Reshaping a helical minibinder against a Rap1a immunity protein domain

The binder covers one face of a helix on its target, together with the loop regions that follow it. Along this surface, arginine and lysine side chains give way to a small nonpolar patch of leucine and alanine. The target is a Rap1a immunity protein domain-containing protein from Rhodobacterales, and the sequence shown may be just one domain of it. The binder has 86 residues and meets the target with the second and third of its three helices. All structures and outcomes here are computer predictions, and none has been measured.

Target sequence: MTVYQLLGALGDTAERGDVGNYLRGIIRKELASETPAFCPQDGQGRVDATALRDFALAKAPATADQKDMAARAVIIGYLEREYPCR

Starting binder sequence: SNMTQEEFKKEFDSIKAELKKVKAEEGKISLKKARRRLYGLLARLDELFGQIGNDPAFKEGRKSIAELEKEIEALLKEVSAKIAAQ

Computed backbone of the complex, before any changes:
Amino acid sequence: MTVYQLLGALGDTAERGDVGNYLRGIIRKELASETPAFCPQDGQGRVDATALRDFALAKAPATADQKDMAARAVIIGYLEREYPCR
Amino acid sequence: SNMTQEEFKKEFDSIKAELKKVKAEEGKISLKKARRRLYGLLARLDELFGQIGNDPAFKEGRKSIAELEKEIEALLKEVSAKIAAQ
């Protein structure tokens, strides 16, 4: 999934379920590792869709960059910011 | 969907068997290792759910995934609470 596809899905009520499943899968897979990139206090890693959208737009403001950037990297970067490990 | 009923059953049963192992190893492995394995099982369920999508042939499969997901999430909450109490 690209950042372009992520931004489209975050803005579409019909895709909210699918993007939610995608985000949850990324979070759970990362938290399954021995050294996760982020450390949520409740162990779940909740995502504010508006905050994620704003973070993604800041990282890739141009449409061409959005189409060439992997959504996973931006999502992990956002979660590192929101849930820093001590 | 491209997934067959046989492929679904094989993966789903494999996840259940691994959960049984995690439960059986209670007190023998660290709580953090148990938590990582439970996150790993949830990630496998997320992948399986994505593979079957909205295919009507997997209506009961989606229900089974949801039930197992709730069971693993409950155990994960218990394990996370024990870690926090340390």
């Amino acid at each position: 999934m690209t950042v372009y596809q992520l931004l489209g899905a975050l803005g579409d009520t019909a895709e909210r379920g699918d993007v939610g499943n995608y985000l949850r899968g990324i979070i759970r897979k990362e938290l399954a590792s021995e050294t996760p990139a982020f450390c949520p206090q409740d162990g779940q890693g909740r995502v504010d869709a508006t905050a994620l959208r704003d973070f993604a737009l800041a990282k890739a403001p141009a449409t061409a960059d959005q189409k060439d950037m992997a959504a996973r990297a931006v999502i992990i970067g956002y979660l590192e910011r929101e849930y820093p490990c001590r | 969907s491209n997934m067959t009923q046989e492929e679904f059953k094989k993966e789903f049963d494999s996840i259940k068997a691994e959960l049984k192992k995690v439960k059986a190893e209670e007190g023998k492995i660290s709580l953090k290792k148990a938590r990582r394995r439970l996150y790993g099982l949830l990630a496998r369920l997320d992948e399986l759910f994505g593979q079957i999508g909205n295919d009507p042939a997997f209506k009961e499969g989606r229900k089974s995934i949801a039930e197992l997901e709730k069971e693993i999430e409950a155990l994960l909450k218990e394990v996370s609470a024990k870690i926090a109490a340390q």

Each variant is made from the best design so far and compared with it.

Variant 1. Glu69Asp shortens an acidic side chain on the binder's third helix that forms salt bridges with target Arg24 and Arg28. The modelled interface improves, and the substitution is carried forward. Asp69 keeps both bridges, while binder Asp46 now also rests against Arg28. The shorter, less flexible side chain may hold the same charge in a better position beside the arginines.

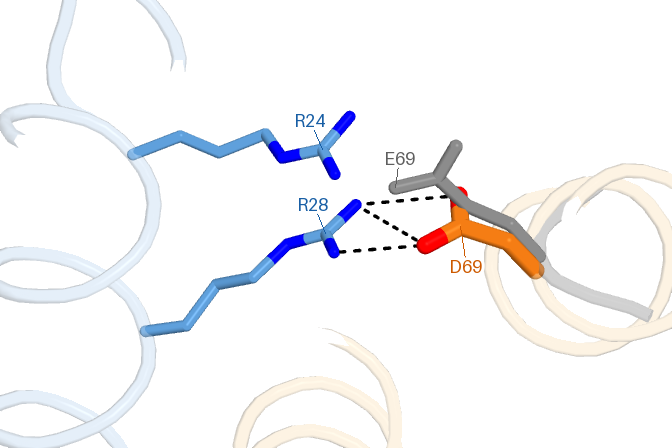
Glu69Asp beside target Arg24 and Arg28, with the old side chain in gray, the new one in orange and the target's residues in blue. The close-ups each come from a single predicted structure, whose polar contacts are dashed; the discussion ignores those that don't recur across predictions.

Variant 2. Ala43Met/Asp69Ala enlarges a small residue on the second helix, lying against target Arg28 and Lys29, and removes the charge that pairs with Arg24 and Arg28. Predicted binding is sharply reduced, and the binder can no longer be placed reliably on the target. Methionine may crowd a close fit, and alanine cannot form salt bridges, but either substitution could be responsible.

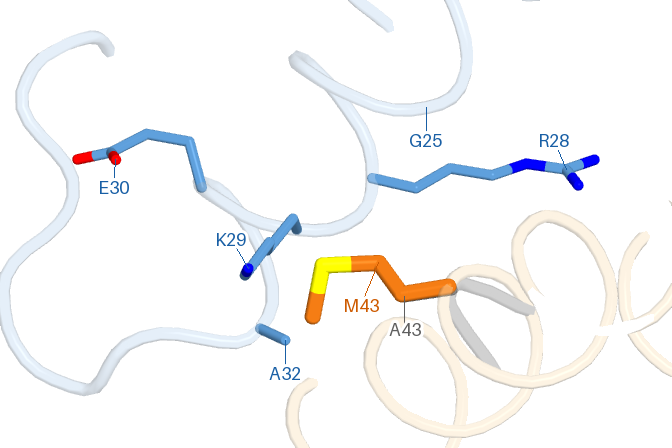
Ala43Met, laid onto the earlier design's pose, near target Arg28, Lys29 and Ala32.

Variant 3. Arg36Glu/Asp46Glu changes two residues on the second helix. Arg36 lies along target Ala32, Ser33 and Glu34, and Asp46 pairs with Arg24 and Arg28. The modelled interface deteriorates badly, leaving no dependable arrangement of the two proteins. Glu36 would put a negative charge near the target's own Glu34, and Glu46 may be too long for its site. The two effects cannot be separated.

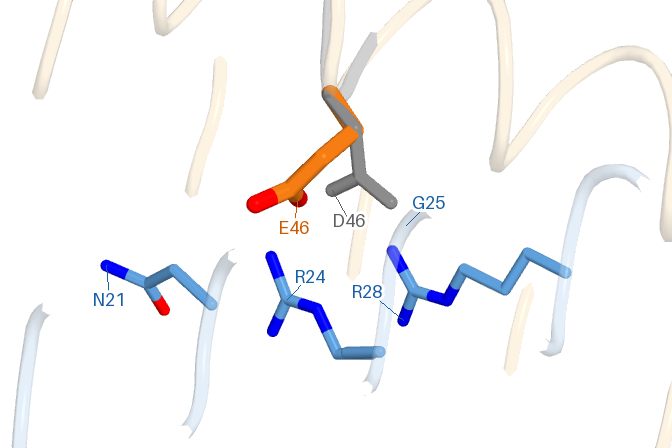
Asp46Glu, laid onto the earlier design's pose, with target Asn21, Arg24, Gly25 and Arg28.

Variant 4. Tyr39Lys/Glu73Asn replaces a tyrosine that touches target Arg28, Leu31, Ala32 and Gly43 and hydrogen bonds to the Gly43 backbone. It also neutralizes a glutamate on the third helix that pairs with Arg28. The predicted effect is strongly negative, and the binder's position becomes uncertain. The pair trades away an aromatic ring and a salt bridge while adding positive charge near an arginine, any of which could contribute.

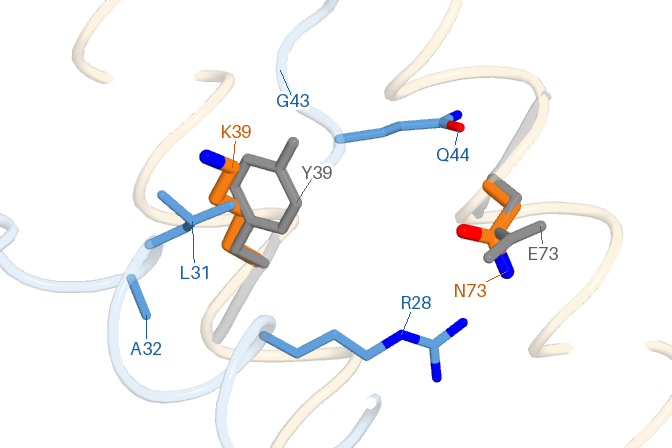
Tyr39Lys/Glu73Asn, laid onto the earlier design's pose, near target Arg28, Leu31, Ala32 and Gly43.

Variant 5. Leu42Phe/Glu73Asp alters two binder neighbours of target Arg28: the leucine leans against it, and the glutamate pairs with its charge. Predicted binding is greatly reduced, with no trustworthy model of the complex. Phenylalanine may be too bulky, or aspartate too short to reach. Shortening an acid helped at position 69, but that need not hold at another position.

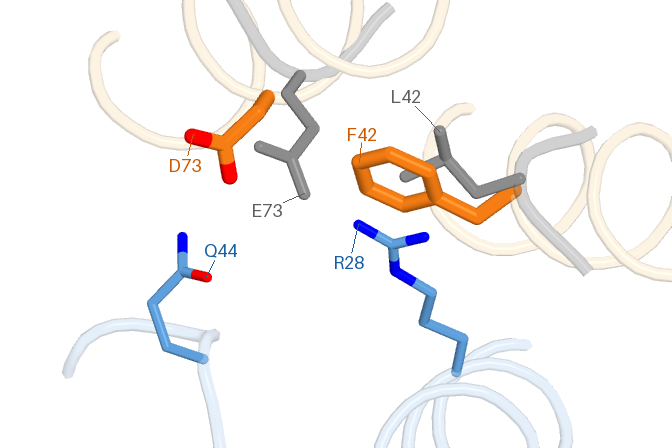
Leu42Phe/Glu73Asp with target Arg28 and Gln44.

Variant 6. Lys9Gln removes a charge from the binder's first helix, at a position with no lasting contact with the target. Predicted binding is essentially unchanged, so Lys9 stays. Glutamine makes no steady contact either, as expected this far from the interface.

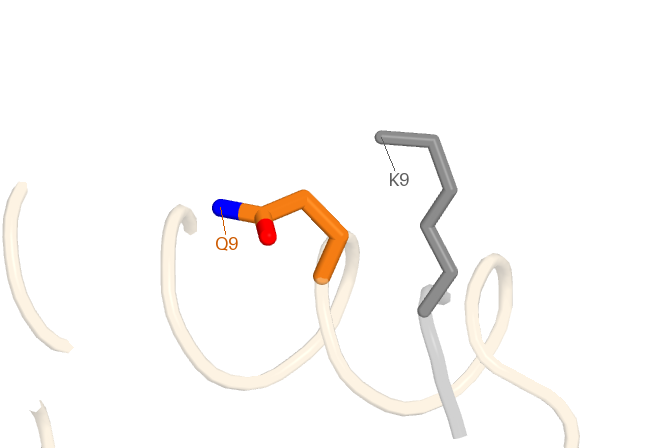
Lys9Gln, with no target residue close enough to be drawn.

Variant 7. Lys16Ala trims another first-helix lysine that stays clear of the target. The predicted effect is about neutral, and the substitution is not kept. Ala16 is also out of contact. Elsewhere, binder Arg36 loses its touch on target Ala32 and Asp46 no longer rests against Arg28, apparently at little cost.

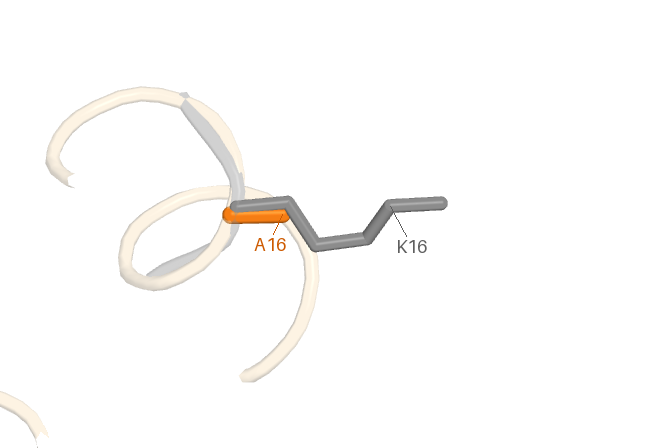
Lys16Ala, with no target residue near enough to show.

Variant 8. Ser80Asn lengthens a polar residue late in the third helix that only grazes target Asp42. The modelled interface holds about level, and Ser80 remains. Asparagine reaches Asp42 and hydrogen bonds to its backbone, while binder Asp46 stops resting against Arg28. A hydrogen bond at the rim may add little because it replaces bonds to water.

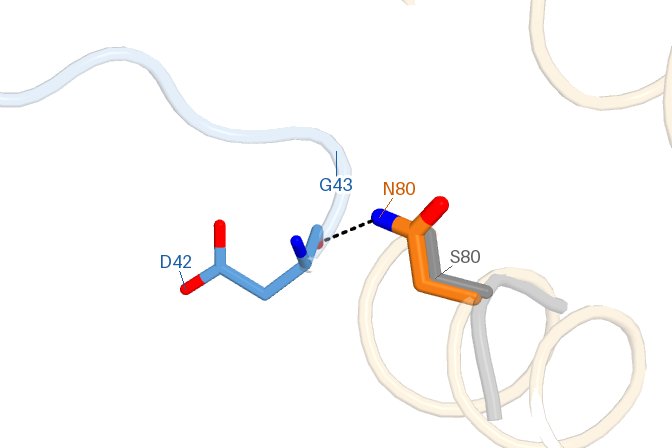
Ser80Asn beside target Asp42 and Gly43.

Variant 9. Gly40Trp puts the largest side chain in place of a second-helix glycine that just brushes target Ala32. Predicted binding is severely reduced, and the binder finds no convincing placement. This substitution comes alone, so the loss can be assigned to it. The helices probably pass too closely here to admit a large ring.

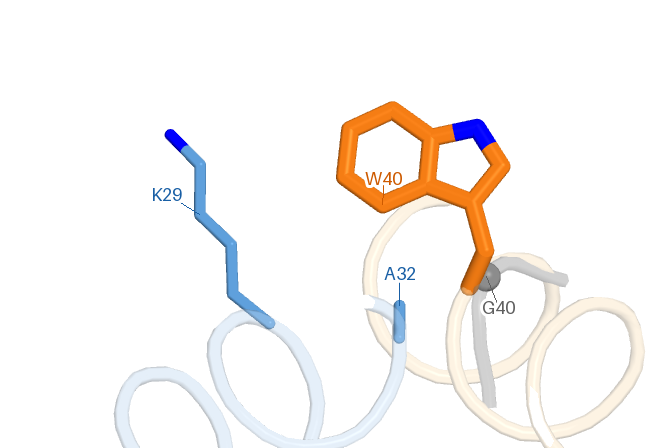
Gly40Trp, laid onto the earlier design's pose, near target Lys29 and Ala32.

Variant 10. Gly40Phe/Leu42Glu changes the same glycine near target Ala32, along with the leucine that lies against Arg28. The modelled interface deteriorates steeply, and how the proteins would meet is unclear. Crowding by phenylalanine would agree with the tryptophan result. Glutamate could in principle pair with Arg28, but whether it helps or harms is hidden by the other substitution.

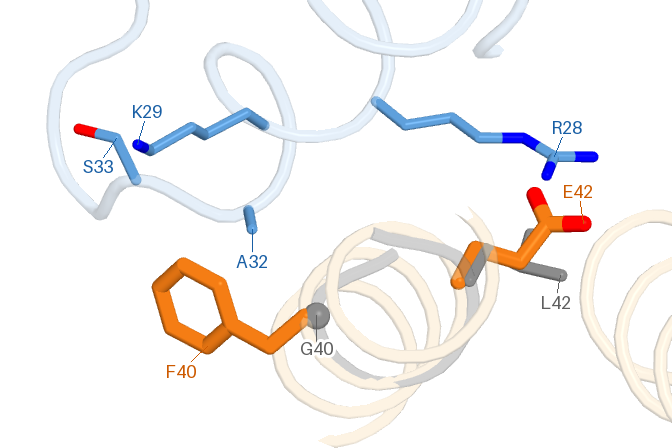
Gly40Phe/Leu42Glu, laid onto the earlier design's pose, with target Arg28, Lys29, Ala32 and Ser33.

Variant 11. Ser30Pro/Phe49Gln changes a loop serine that has no steady target contact and a second-helix phenylalanine that skims target Asn21. Predicted binding is improved, and both substitutions join Asp69 in the best design so far. Neither new residue holds a contact with the target, so the contacts do not explain the gain. Proline might stiffen the loop, or glutamine might better suit a polar edge, but neither is tested alone.

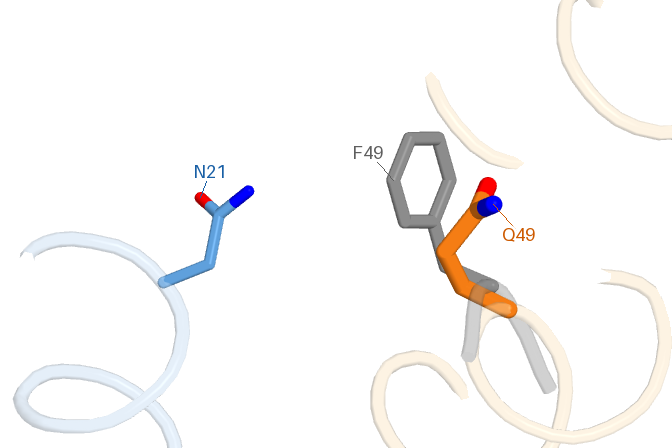
Phe49Gln near target Asn21.

Variant 12. Tyr39Asn puts a small polar residue in place of the ring that spans target Arg28, Leu31, Ala32 and Gly43. The predicted effect is large and negative. Asn39 still touches Leu31 and Ala32, but loses Arg28 and Gly43, including the backbone hydrogen bond. Binder Ala43 also loses contact with Lys29, and a new hydrogen bond from binder Ser80 to the target's Asp42 backbone does not compensate. Tyrosine probably suits this spot because it combines a broad nonpolar face with a hydroxyl that reaches the loop.

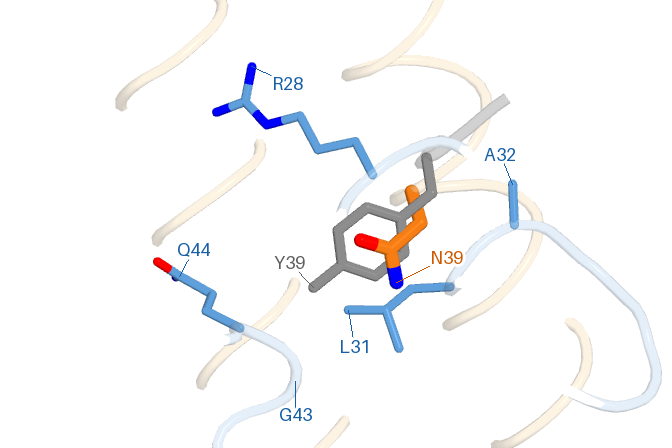
Tyr39Asn among target Arg28, Leu31, Ala32 and Gly43.

Variant 13. Asp46Ser swaps an acid that forms salt bridges with target Arg24 and Arg28 for a small, uncharged residue. The modelled interface improves, and Ser46 is carried forward. It hydrogen bonds to Arg28 and, through its own backbone, to Asn21. The backbone of binder Leu42 gains a hydrogen bond to Arg28, and Gln49 settles against Asn21. Serine may let the helices fit more closely, and with Asp69 and Glu73 nearby, another negative charge may be unnecessary.

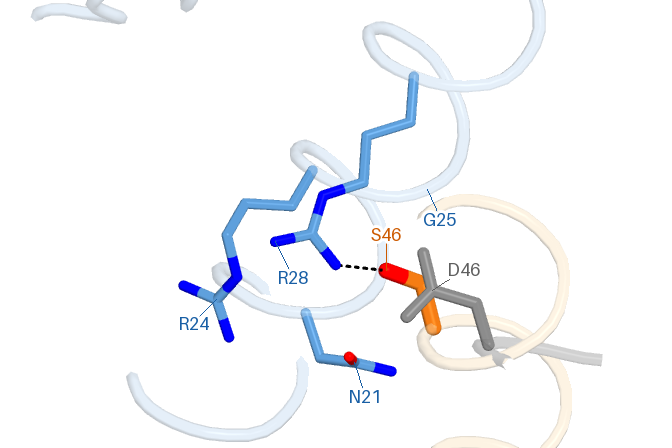
Asp46Ser with target Asn21, Arg24, Gly25 and Arg28.

Variant 14. Lys70Ala/Ser80Asn changes two third-helix residues, neither in steady contact with the target in the best design so far. Predicted binding is about the same, and neither is adopted. Ala70 stays out of contact, Asn80 only grazes target Asp42 and Gly43, and binder Glu73 gains a hydrogen bond to Gln44. Once again, extra polar contacts at this rim seem to matter little.

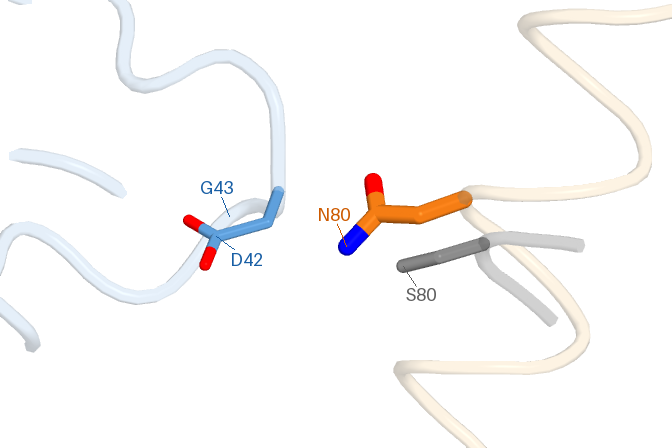
Ser80Asn near target Asp42 and Gly43.

Variant 15. Gly50Leu adds a branched nonpolar side chain to the second helix, where glycine makes only faint contact with target Asn21. Predicted binding is reduced, so the glycine stays. Leu50 lies against Asn21 and Tyr22, but Ser46 loses its backbone hydrogen bond to Asn21 and Gln49 loses its contact there. The leucine seems to act as a wedge, gaining contacts at its neighbours' expense.

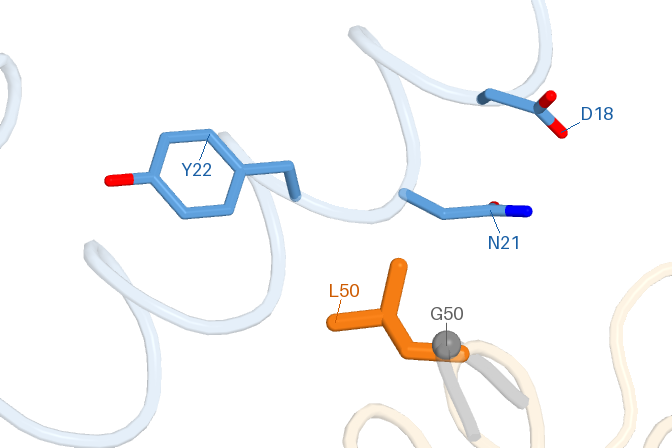
Gly50Leu beside target Asp18, Asn21 and Tyr22.

Variant 16. Tyr39Met/Leu42Asp replaces the tyrosine that covers target Leu31 and Ala32 and bonds to the Gly43 backbone, plus the leucine that holds Arg28 by side chain and backbone. The modelled interface deteriorates heavily, and no reliable complex emerges. Methionine lacks tyrosine's ring and hydroxyl, and aspartate lacks leucine's nonpolar surface, though their shares of the loss are unknown.

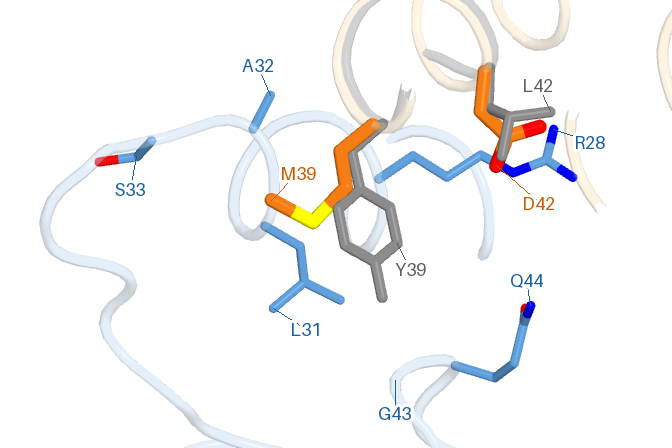
Tyr39Met/Leu42Asp, laid onto the earlier design's pose, near target Arg28, Leu31, Ala32 and Gly43.

The best design overall is variant 13, which carries Ser30Pro/Asp46Ser/Phe49Gln/Glu69Asp. Its predicted binding is greatly improved over the start, and its interface is modelled with confidence.

Final binder sequence: SNMTQEEFKKEFDSIKAELKKVKAEEGKIPLKKARRRLYGLLARLSELQGQIGNDPAFKEGRKSIAELDKEIEALLKEVSAKIAAQ

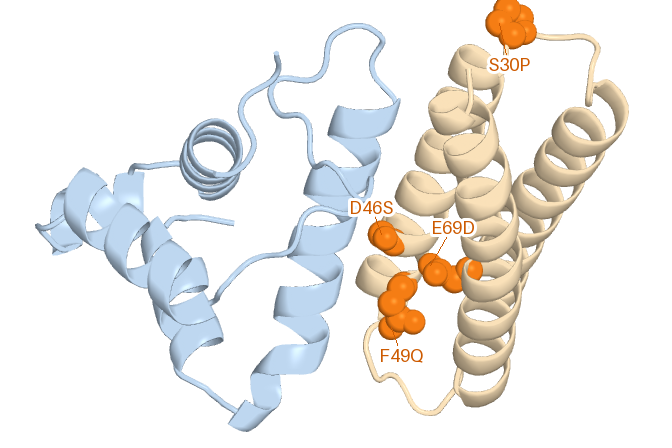
The whole final complex, with the target in pale blue, the binder in pale orange and the side chains that differ from the start as orange spheres.

The predictions favor a binder built around target Arg28. In the final model, binder Asp69 and Glu73 pair with its charge, Leu42 and Ala43 lie against it, and Ser46 and the Leu42 backbone hydrogen bond to it. Aspartate is preferred to glutamate at binder position 69, and serine to aspartate at 46. Tyr39 covers the target's Leu31 and Ala32 and reaches the Gly43 backbone, while Arg36 pairs with target Glu34 at one end of the site and Gln49 meets Asn21 at the other.

The predictions argue against bulky side chains at binder positions 40 and 50, and against giving up the tyrosine at 39. Keeping Arg36, Leu42, Ala43 and Glu73 is prudent, although they were changed only in pairs with other residues. The substitutions tried at 9, 16, 70 and 80 make little difference. Overall, the models favor a close fit along the target helix, with small residues where the chains approach and well-placed acids reaching in toward Arg28.